A nanobody against Bacillus subtilis YozK

The starting design was a nanobody with no well-defined position on its target, the DNA repair protein homolog YozK from Bacillus subtilis. All structures and binding effects here were computed, and experiments might show something different.

Target sequence: MTDYSQFPRENILCVDMKSFYASVSAVAMGLNPLTCYLAVVGNTDRQGSVVLAASPALKKDFGIKTGSRLFEIPEDPRIYIVNPQMKLFIRVSTEITKLFYRFVPEKCVHTYSID

Starting nanobody: EVQLVESGGGVVQPGGSLRLSCAASGFIFRYYNMHWVRQAPGKGPEWVSSIDGIGGITLYADSVKGRFTISRDNSKNTLYLQMNSLRPEDTALYYCARTDGIAFNPDRILSSIKYSSQGTLVTVSS

In silico complex, binder last:
Amino acid sequence: MTDYSQFPRENILCVDMKSFYASVSAVAMGLNPLTCYLAVVGNTDRQGSVVLAASPALKKDFGIKTGSRLFEIPEDPRIYIVNPQMKLFIRVSTEITKLFYRFVPEKCVHTYSID
Amino acid sequence: EVQLVESGGGVVQPGGSLRLSCAASGFIFRYYNMHWVRQAPGKGPEWVSSIDGIGGITLYADSVKGRFTISRDNSKNTLYLQMNSLRPEDTALYYCARTDGIAFNPDRILSSIKYSSQGTLVTVSS
Repeated sequence: MTDYSQFPRENILCVDMKSFYASVSAVAMGLNPLTCYLAVVGNTDRQGSVVLAASPALKKDFGIKTGSRLFEIPEDPRIYIVNPQMKLFIRVSTEITKLFYRFVPEKCVHTYSID
Repeated sequence: EVQLVESGGGVVQPGGSLRLSCAASGFIFRYYNMHWVRQAPGKGPEWVSSIDGIGGITLYADSVKGRFTISRDNSKNTLYLQMNSLRPEDTALYYCARTDGIAFNPDRILSSIKYSSQGTLVTVSS
């Protein structure tokens, strides 16, 4: 007998997609998502293009965040700059949302999508 | 406008060395994974080696591990392949290639090539 009466029904699980897209990209490239320096940029052929996602370490150590411009990223040889892989991002987001539904009621799941 | 121009091929004896170069233009070189591919006479293309945009991760086919070294100089927009301890079975047309995806999976590299060079012939023969 599984008793879910103690499971919080009112909890809302939020997933911040800004850092998530950078983490998915890092993992796909074989990098450590927590320690690598990685920016996802909408159009890497344009210097004015916007950073869509930045790895946590890139934000902490270089101040690069969502909304930064490509030209603001230093030419540090440790920094990865990649195009977005929207099919991959959508697929992974969908699978994570399905996973959350297995453990919490649907009203407790909120996916916040940013740009 | 994307151009990849390779050089450095030639004839070398078994056990010898060659260094291939690939000059890139028409795109921001450091943003892209780059690859070397070879095609022996009468055979299909064979993936040889890959390097990520900043040179942090390199991959090699089992047949060339320990003998070949891929590198890049992003300040010169140039990709390299240092080939040591060459064998007759290394004889092939070698070309460099760019993929646009971020996945760094050898199984999908050949099917994901967007741009490639014309190729430079490497012949390992006495």

Residues are numbered sequentially along each chain, without an antibody numbering scheme.

The first step gave the nanobody histidine in place of Tyr31, asparagine in place of Gly101 and tyrosine in place of Ile102. It came out behind the start in the prediction. Neither design was placed reliably, so contacts could not say why.

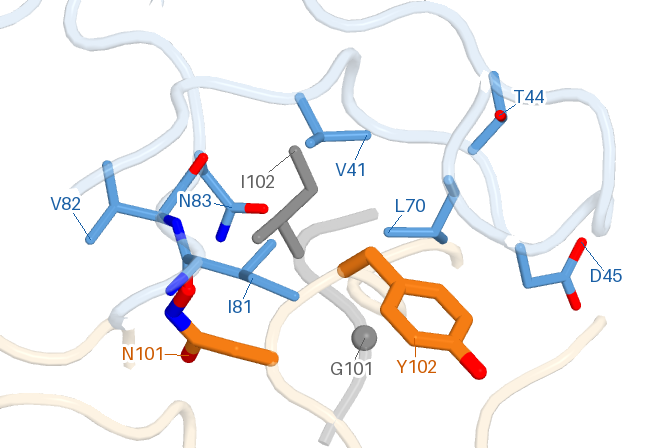
Tyrosine for Ile102 and asparagine for Gly101 near target Thr44, Ile81 and Asn83, with the old binder laid onto the new pose (old side chains gray, new ones orange, target residues blue). In every panel, a dashed line is a polar contact in that particular model; a bond that most other predictions lack is treated as absent in the text.

Tyrosine in place of Ile54, again made on the start, brought a predicted loss. The larger aromatic side chain did not by itself settle the binder anywhere.

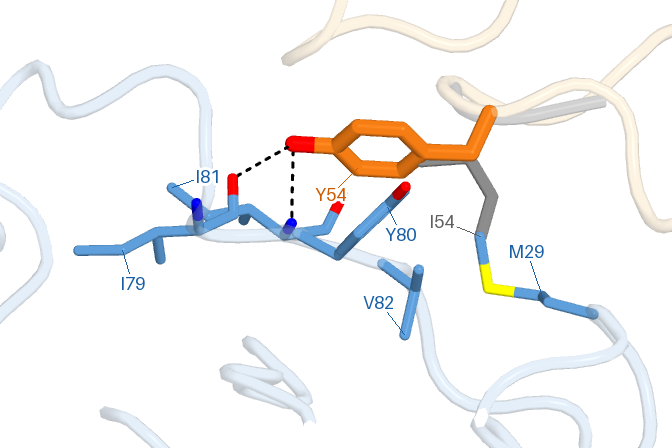
Tyrosine for Ile54 near target Met29, Tyr80 and Ile81, with the old binder laid onto the new pose.

Threonine in place of Ile28, histidine in place of Tyr32 and lysine in place of Ile57 left predicted affinity about the same. The binding position remained uncertain, and the replacements were not kept.

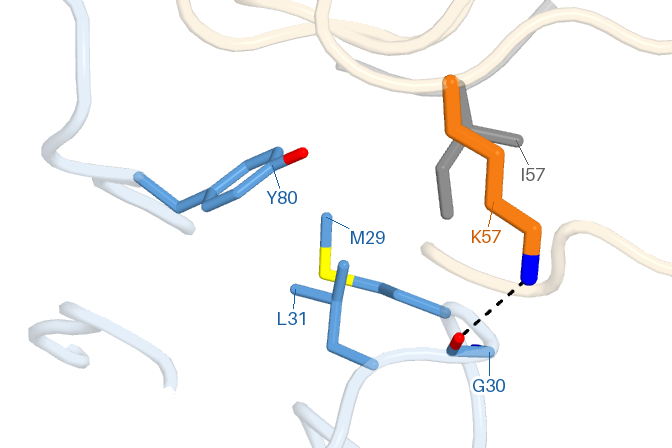
Lysine for Ile57, with target Met29, Gly30, Leu31 and Tyr80.

With serine in place of Phe104, predicted affinity decreased. A large hydrophobic ring was gone, but no dependable contacts showed what it had contributed.

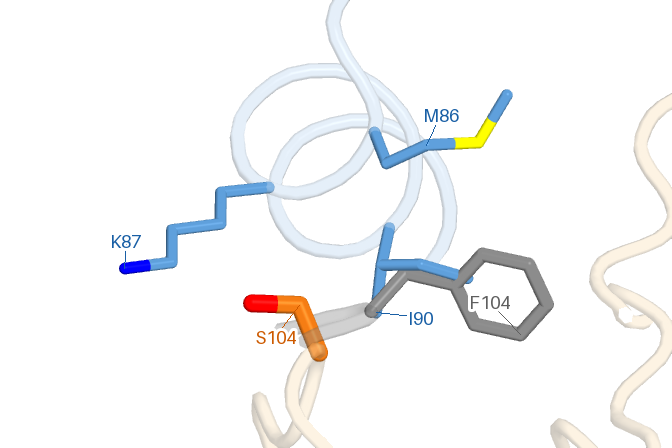
Serine for Phe104 near target Met86, Lys87 and Ile90, with the old binder overlaid on the new pose.

Asparagine in place of Asp100 had a negative predicted effect. It removed a charge while nearly preserving shape, though the unresolved interface left the cause open.

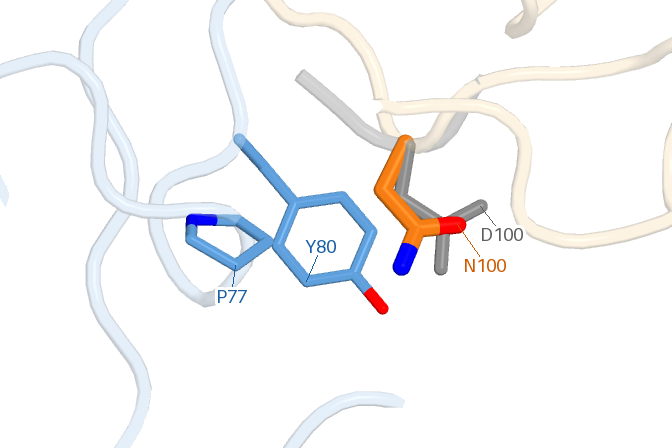
Asparagine for Asp100 near target Pro77 and Tyr80, with the old binder overlaid on the new pose.

Glutamine in place of Ile57 made little predicted difference. The binder still lacked a clear orientation, and the start remained the running best.

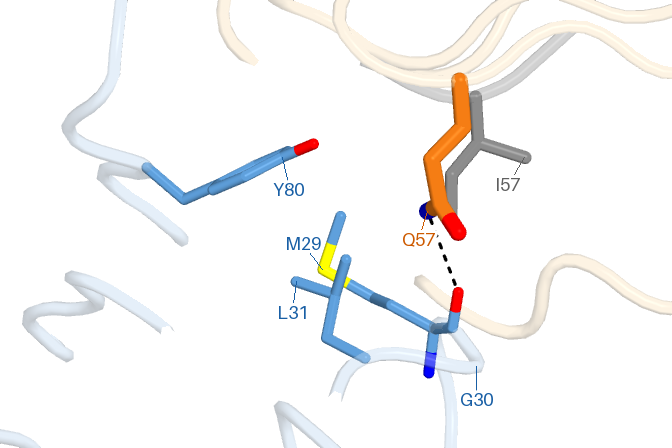
Glutamine for Ile57, with target Met29, Gly30, Leu31 and Tyr80.

The next step combined tyrosine in place of Ile54, arginine in place of Gly55 and aspartate in place of Gly101. This design was expected to be a stronger binder and became the running best. It also had a defined interface. Binder Tyr54 lay against target Tyr80 and hydrogen-bonded to the backbone of target Ile81. Binder Arg55, whose long side chain offered both packing surface and hydrogen-bond donors, rested on target Leu31 and Tyr80 and bonded to the backbone of target Met29. Binder Asp101 only grazed target Gln85. Since Tyr54 alone had fallen behind, the gain apparently needed at least one of its companions.

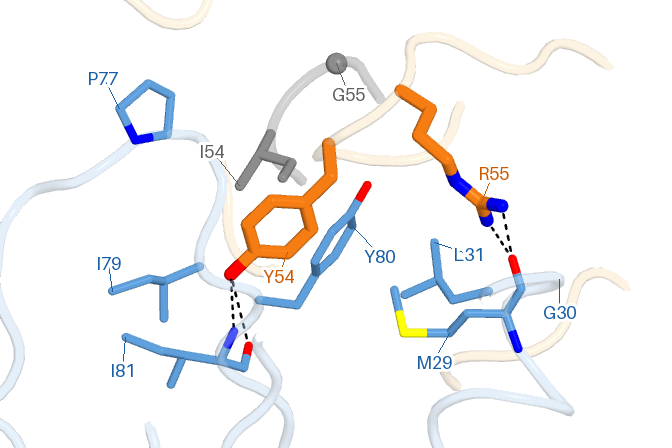
Tyrosine for Ile54 and arginine for Gly55, with target Met29, Leu31, Tyr80 and Ile81.

Phenylalanine in place of Tyr31 came out level in the prediction and was not kept. The tyrosine had leaned on target Ile81, while the phenylalanine also reached target Thr44 and Leu70. With contacts shifting elsewhere too, the wider packing brought no net benefit, though the hydroxyl appeared dispensable.

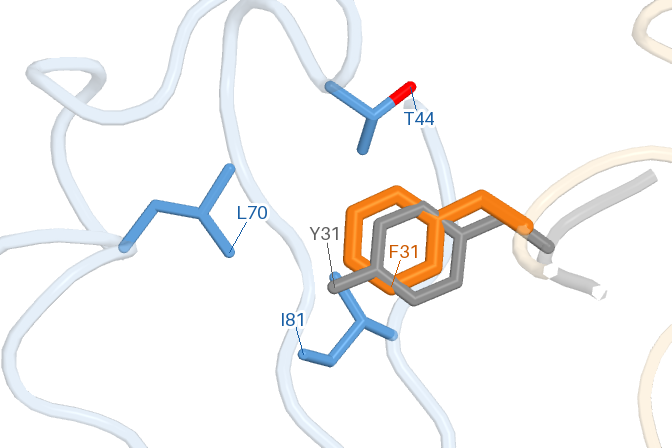
Phenylalanine for Tyr31, with target Thr44, Leu70 and Ile81.

Glutamate in place of Asn33 was roughly neutral in the prediction, leaving the running best unchanged. Neither side chain engaged the target consistently, which probably explained the tolerance for a new charge.

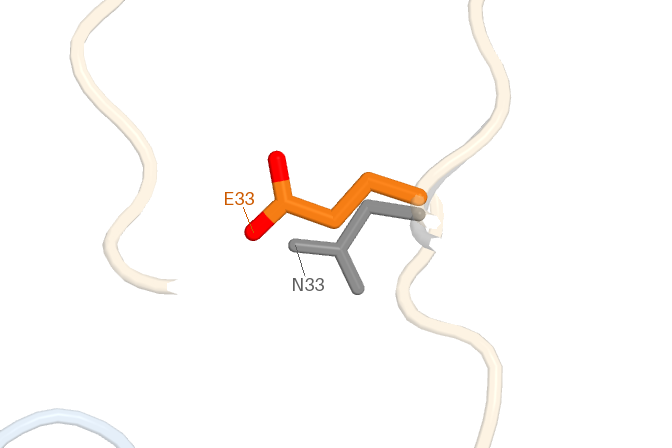
Glutamate for Asn33, with no target residue near enough to draw.

Tyrosine in place of Arg30, lysine in place of Arg98 and threonine in place of Asp100 together gave a predicted loss. In the running best, Arg30 and Arg98 formed salt bridges with target Glu75 and Asp45, respectively, and Asp100 made backbone hydrogen bonds with target Asn83 and Gln85. The variant could no longer be placed reliably. Disturbing these polar anchors was a plausible cause, but their separate shares were unknown.

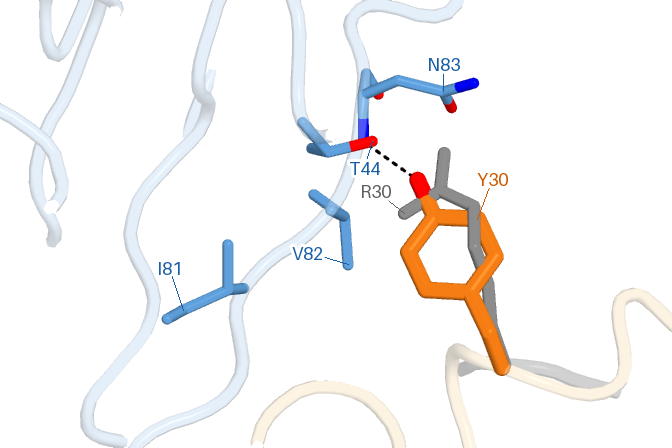
Tyrosine for Arg30 near target Thr44, Ile81 and Asn83, with the old binder laid onto the new pose.

With threonine in place of Ile28, predicted affinity increased, and the replacement was carried forward. The isoleucine had packed against target Gln47, which the threonine merely brushed. Reduced contact did not explain the gain, although a smaller, polar residue may have suited this polar edge better.

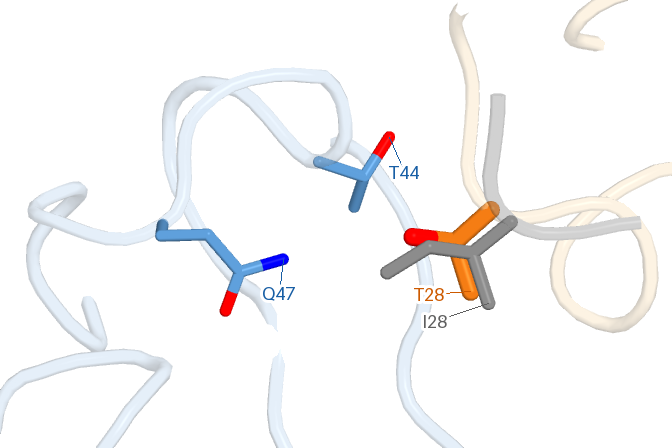
Threonine for Ile28, with target Thr44 and Gln47.

A design with lysine in place of Tyr32, isoleucine in place of Tyr54 and leucine in place of Asp101 was expected to be a weaker binder. Lys32 kept a hydrogen bond to target Thr44 and exchanged target Asp45 for Asn83, while Leu101 stayed marginal at target Gln85. Ile54 still met target Tyr80 but lost both the packing and the backbone hydrogen bond at target Ile81. The binder's Arg30 salt bridge and Arg55 hydrogen bond also disappeared. These losses probably mattered, though no single replacement could be blamed.

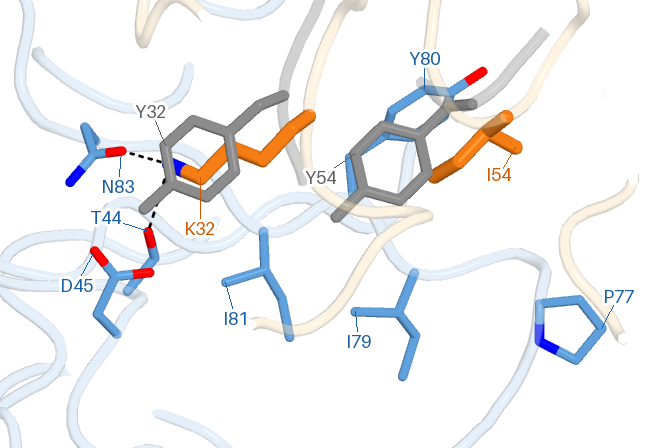
Isoleucine for Tyr54 and lysine for Tyr32, with target Thr44, Asp45, Tyr80, Ile81 and Asn83.

Histidine in place of Tyr32 came out ahead in the prediction and joined the running best. The tyrosine had hydrogen-bonded to target Thr44 and Asp45. Histidine retained only the Thr44 bond, while binder Asp100 gained packing against target Asn83, so the smaller ring may have let neighbouring loops fit better. Thr28 and His32 had shown no benefit alongside Lys57 in the third step, perhaps because there was then no settled interface to refine.

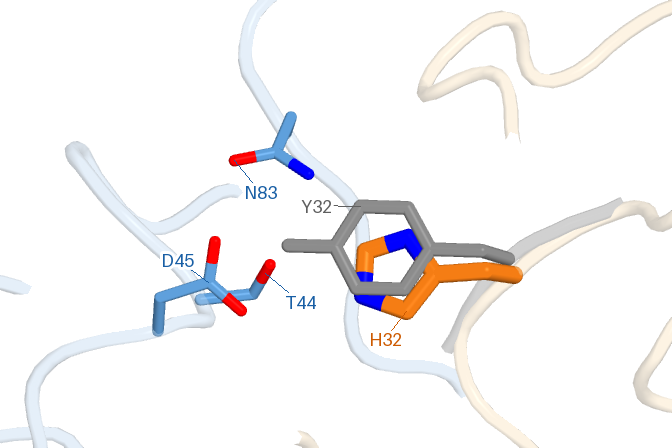
Histidine for Tyr32, with target Thr44, Asp45 and Asn83.

Proline in place of Asn33, glutamate in place of Arg108 and glutamate in place of Lys114 left predicted affinity essentially unchanged and were not adopted. Binder Arg108 had been close to the similarly charged target Arg91, with which Glu108 formed a salt bridge. Binder Asp101 and Ser112 also picked up polar contacts with target Lys87. Pro33 made no lasting contact, and Glu114 lost the lysine's faint touch on target Asp45. The contacts looked favorable overall and did not explain the tie.

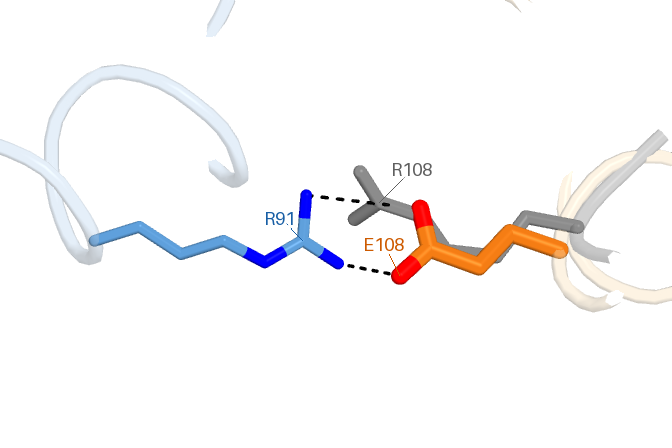
Glutamate for Arg108, with target Arg91.

Phenylalanine in place of His32, proline in place of Asn33 and asparagine in place of Asp100 produced a large predicted loss. The binder no longer had a defined position. Phenylalanine could not supply histidine's side-chain hydrogen bonding at target Thr44, and asparagine altered a residue that had engaged target Asn83 and Gln85. Asn100 had also fallen behind on the starting design, whereas Pro33 had just been tolerated. That pointed toward positions 32 and 100 without separating them.

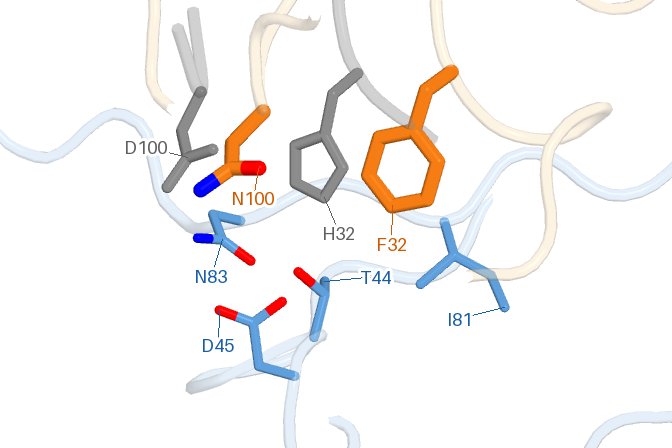
Asparagine for Asp100 and phenylalanine for His32, with target Thr44, Asp45, Ile81 and Asn83.

For phenylalanine in place of Ile102, the predicted effect was negative. The isoleucine nestled among target Ser25, Ala28, Met29, Val82 and Gln85. Phenylalanine touched all of these and target Leu88 as well, so lost packing was not the explanation. This largely nonpolar patch may have fitted a branched aliphatic side chain better than a broad, rigid ring.

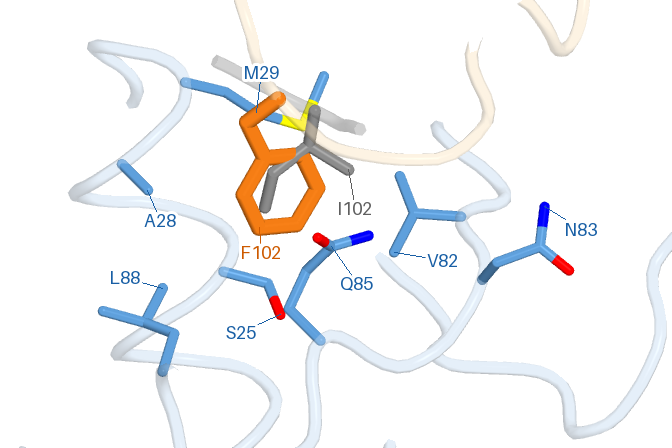
Phenylalanine for Ile102, with target Ser25, Ala28, Met29, Val82, Gln85 and Leu88.

Alanine in place of Tyr115 tied with the running best in the prediction and was set aside. The tyrosine had only skimmed target Asp45 and alanine made no regular contact, suggesting that the ring contributed little to the interface.

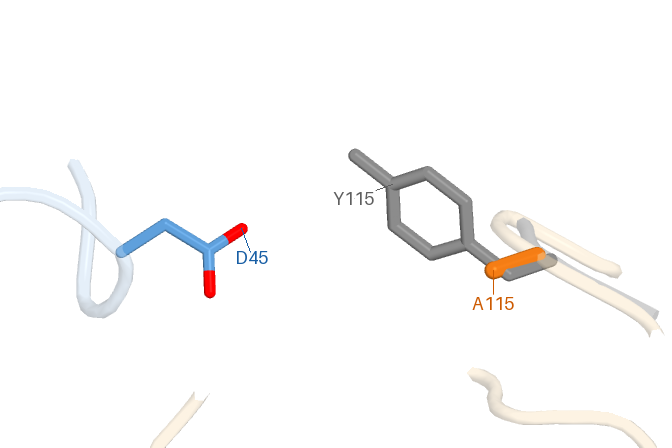
Alanine for Tyr115, with target Asp45.

Glutamine in place of Tyr31 came out behind in the prediction. The tyrosine had lain across target Thr44 and Ile81, while glutamine held only Ile81. As phenylalanine had been tolerated here, the aromatic ring seemed to be the useful feature.

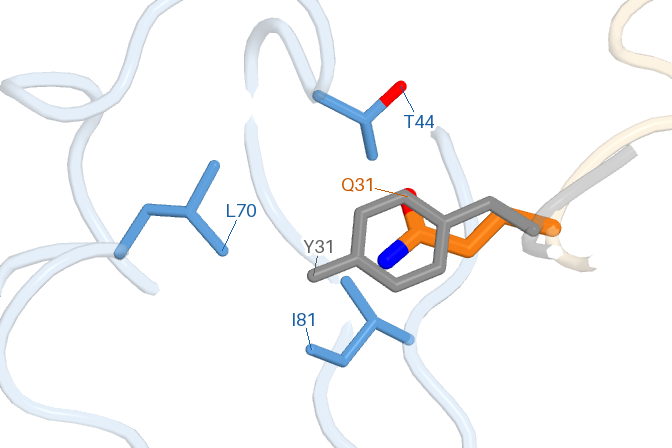
Glutamine for Tyr31, with target Thr44, Leu70 and Ile81.

Aspartate in place of Arg108 gave a slight predicted gain and was kept. It made no persistent target contact, but it removed the positive charge beside target Arg91. Relief of repulsion was the likely reason, and an equally small benefit from Glu108 could have been masked earlier by its companion replacements.

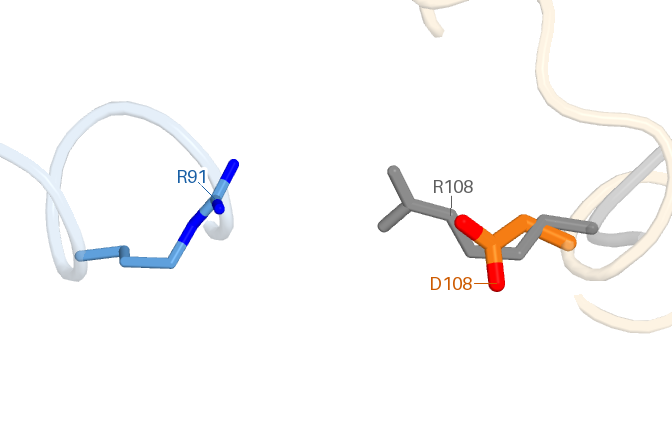
Aspartate for Arg108, with target Arg91.

That step gave the best design overall, which differed from the start by Thr28, His32, Tyr54, Arg55, Asp101 and Asp108. It was expected to be a far stronger binder than the start, although its interface was predicted with only moderate confidence.

Final nanobody: EVQLVESGGGVVQPGGSLRLSCAASGFTFRYHNMHWVRQAPGKGPEWVSSIDGYRGITLYADSVKGRFTISRDNSKNTLYLQMNSLRPEDTALYYCARTDDIAFNPDDILSSIKYSSQGTLVTVSS

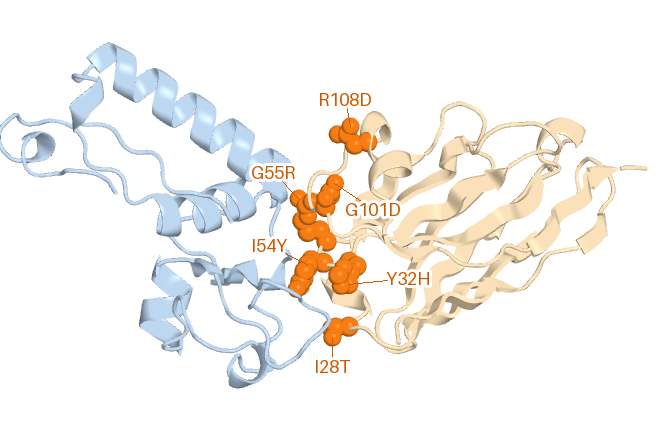
The whole final complex, with the target pale blue, the binder pale orange and side chains that differ from the start as orange spheres.

Against YozK, the predictions favored hydrophobic packing supported by polar anchors. Binder position 102 suited isoleucine, set between the target's helix at Ser25, Ala28 and Met29 and its strand at Val82. Position 31 suited an aromatic ring over target Thr44 and Ile81, and position 32 a compact hydrogen-bonding histidine at target Thr44. Binder Tyr54 and Arg55, which arrived together with Asp101, combined packing with hydrogen bonds to the target backbone at Ile81 and Met29. Binder Arg30 and Arg98 paired with target Glu75 and Asp45, and binder Asp100 engaged target Asn83 and Gln85.

At the binder's edges, the predictions preferred threonine to isoleucine at 28 and, slightly, aspartate to arginine at 108. They argued against enlarging Ile102 to an aromatic residue, removing the ring at 31, or changing several polar anchors at once. Extra contacts alone were no assurance of a predicted gain.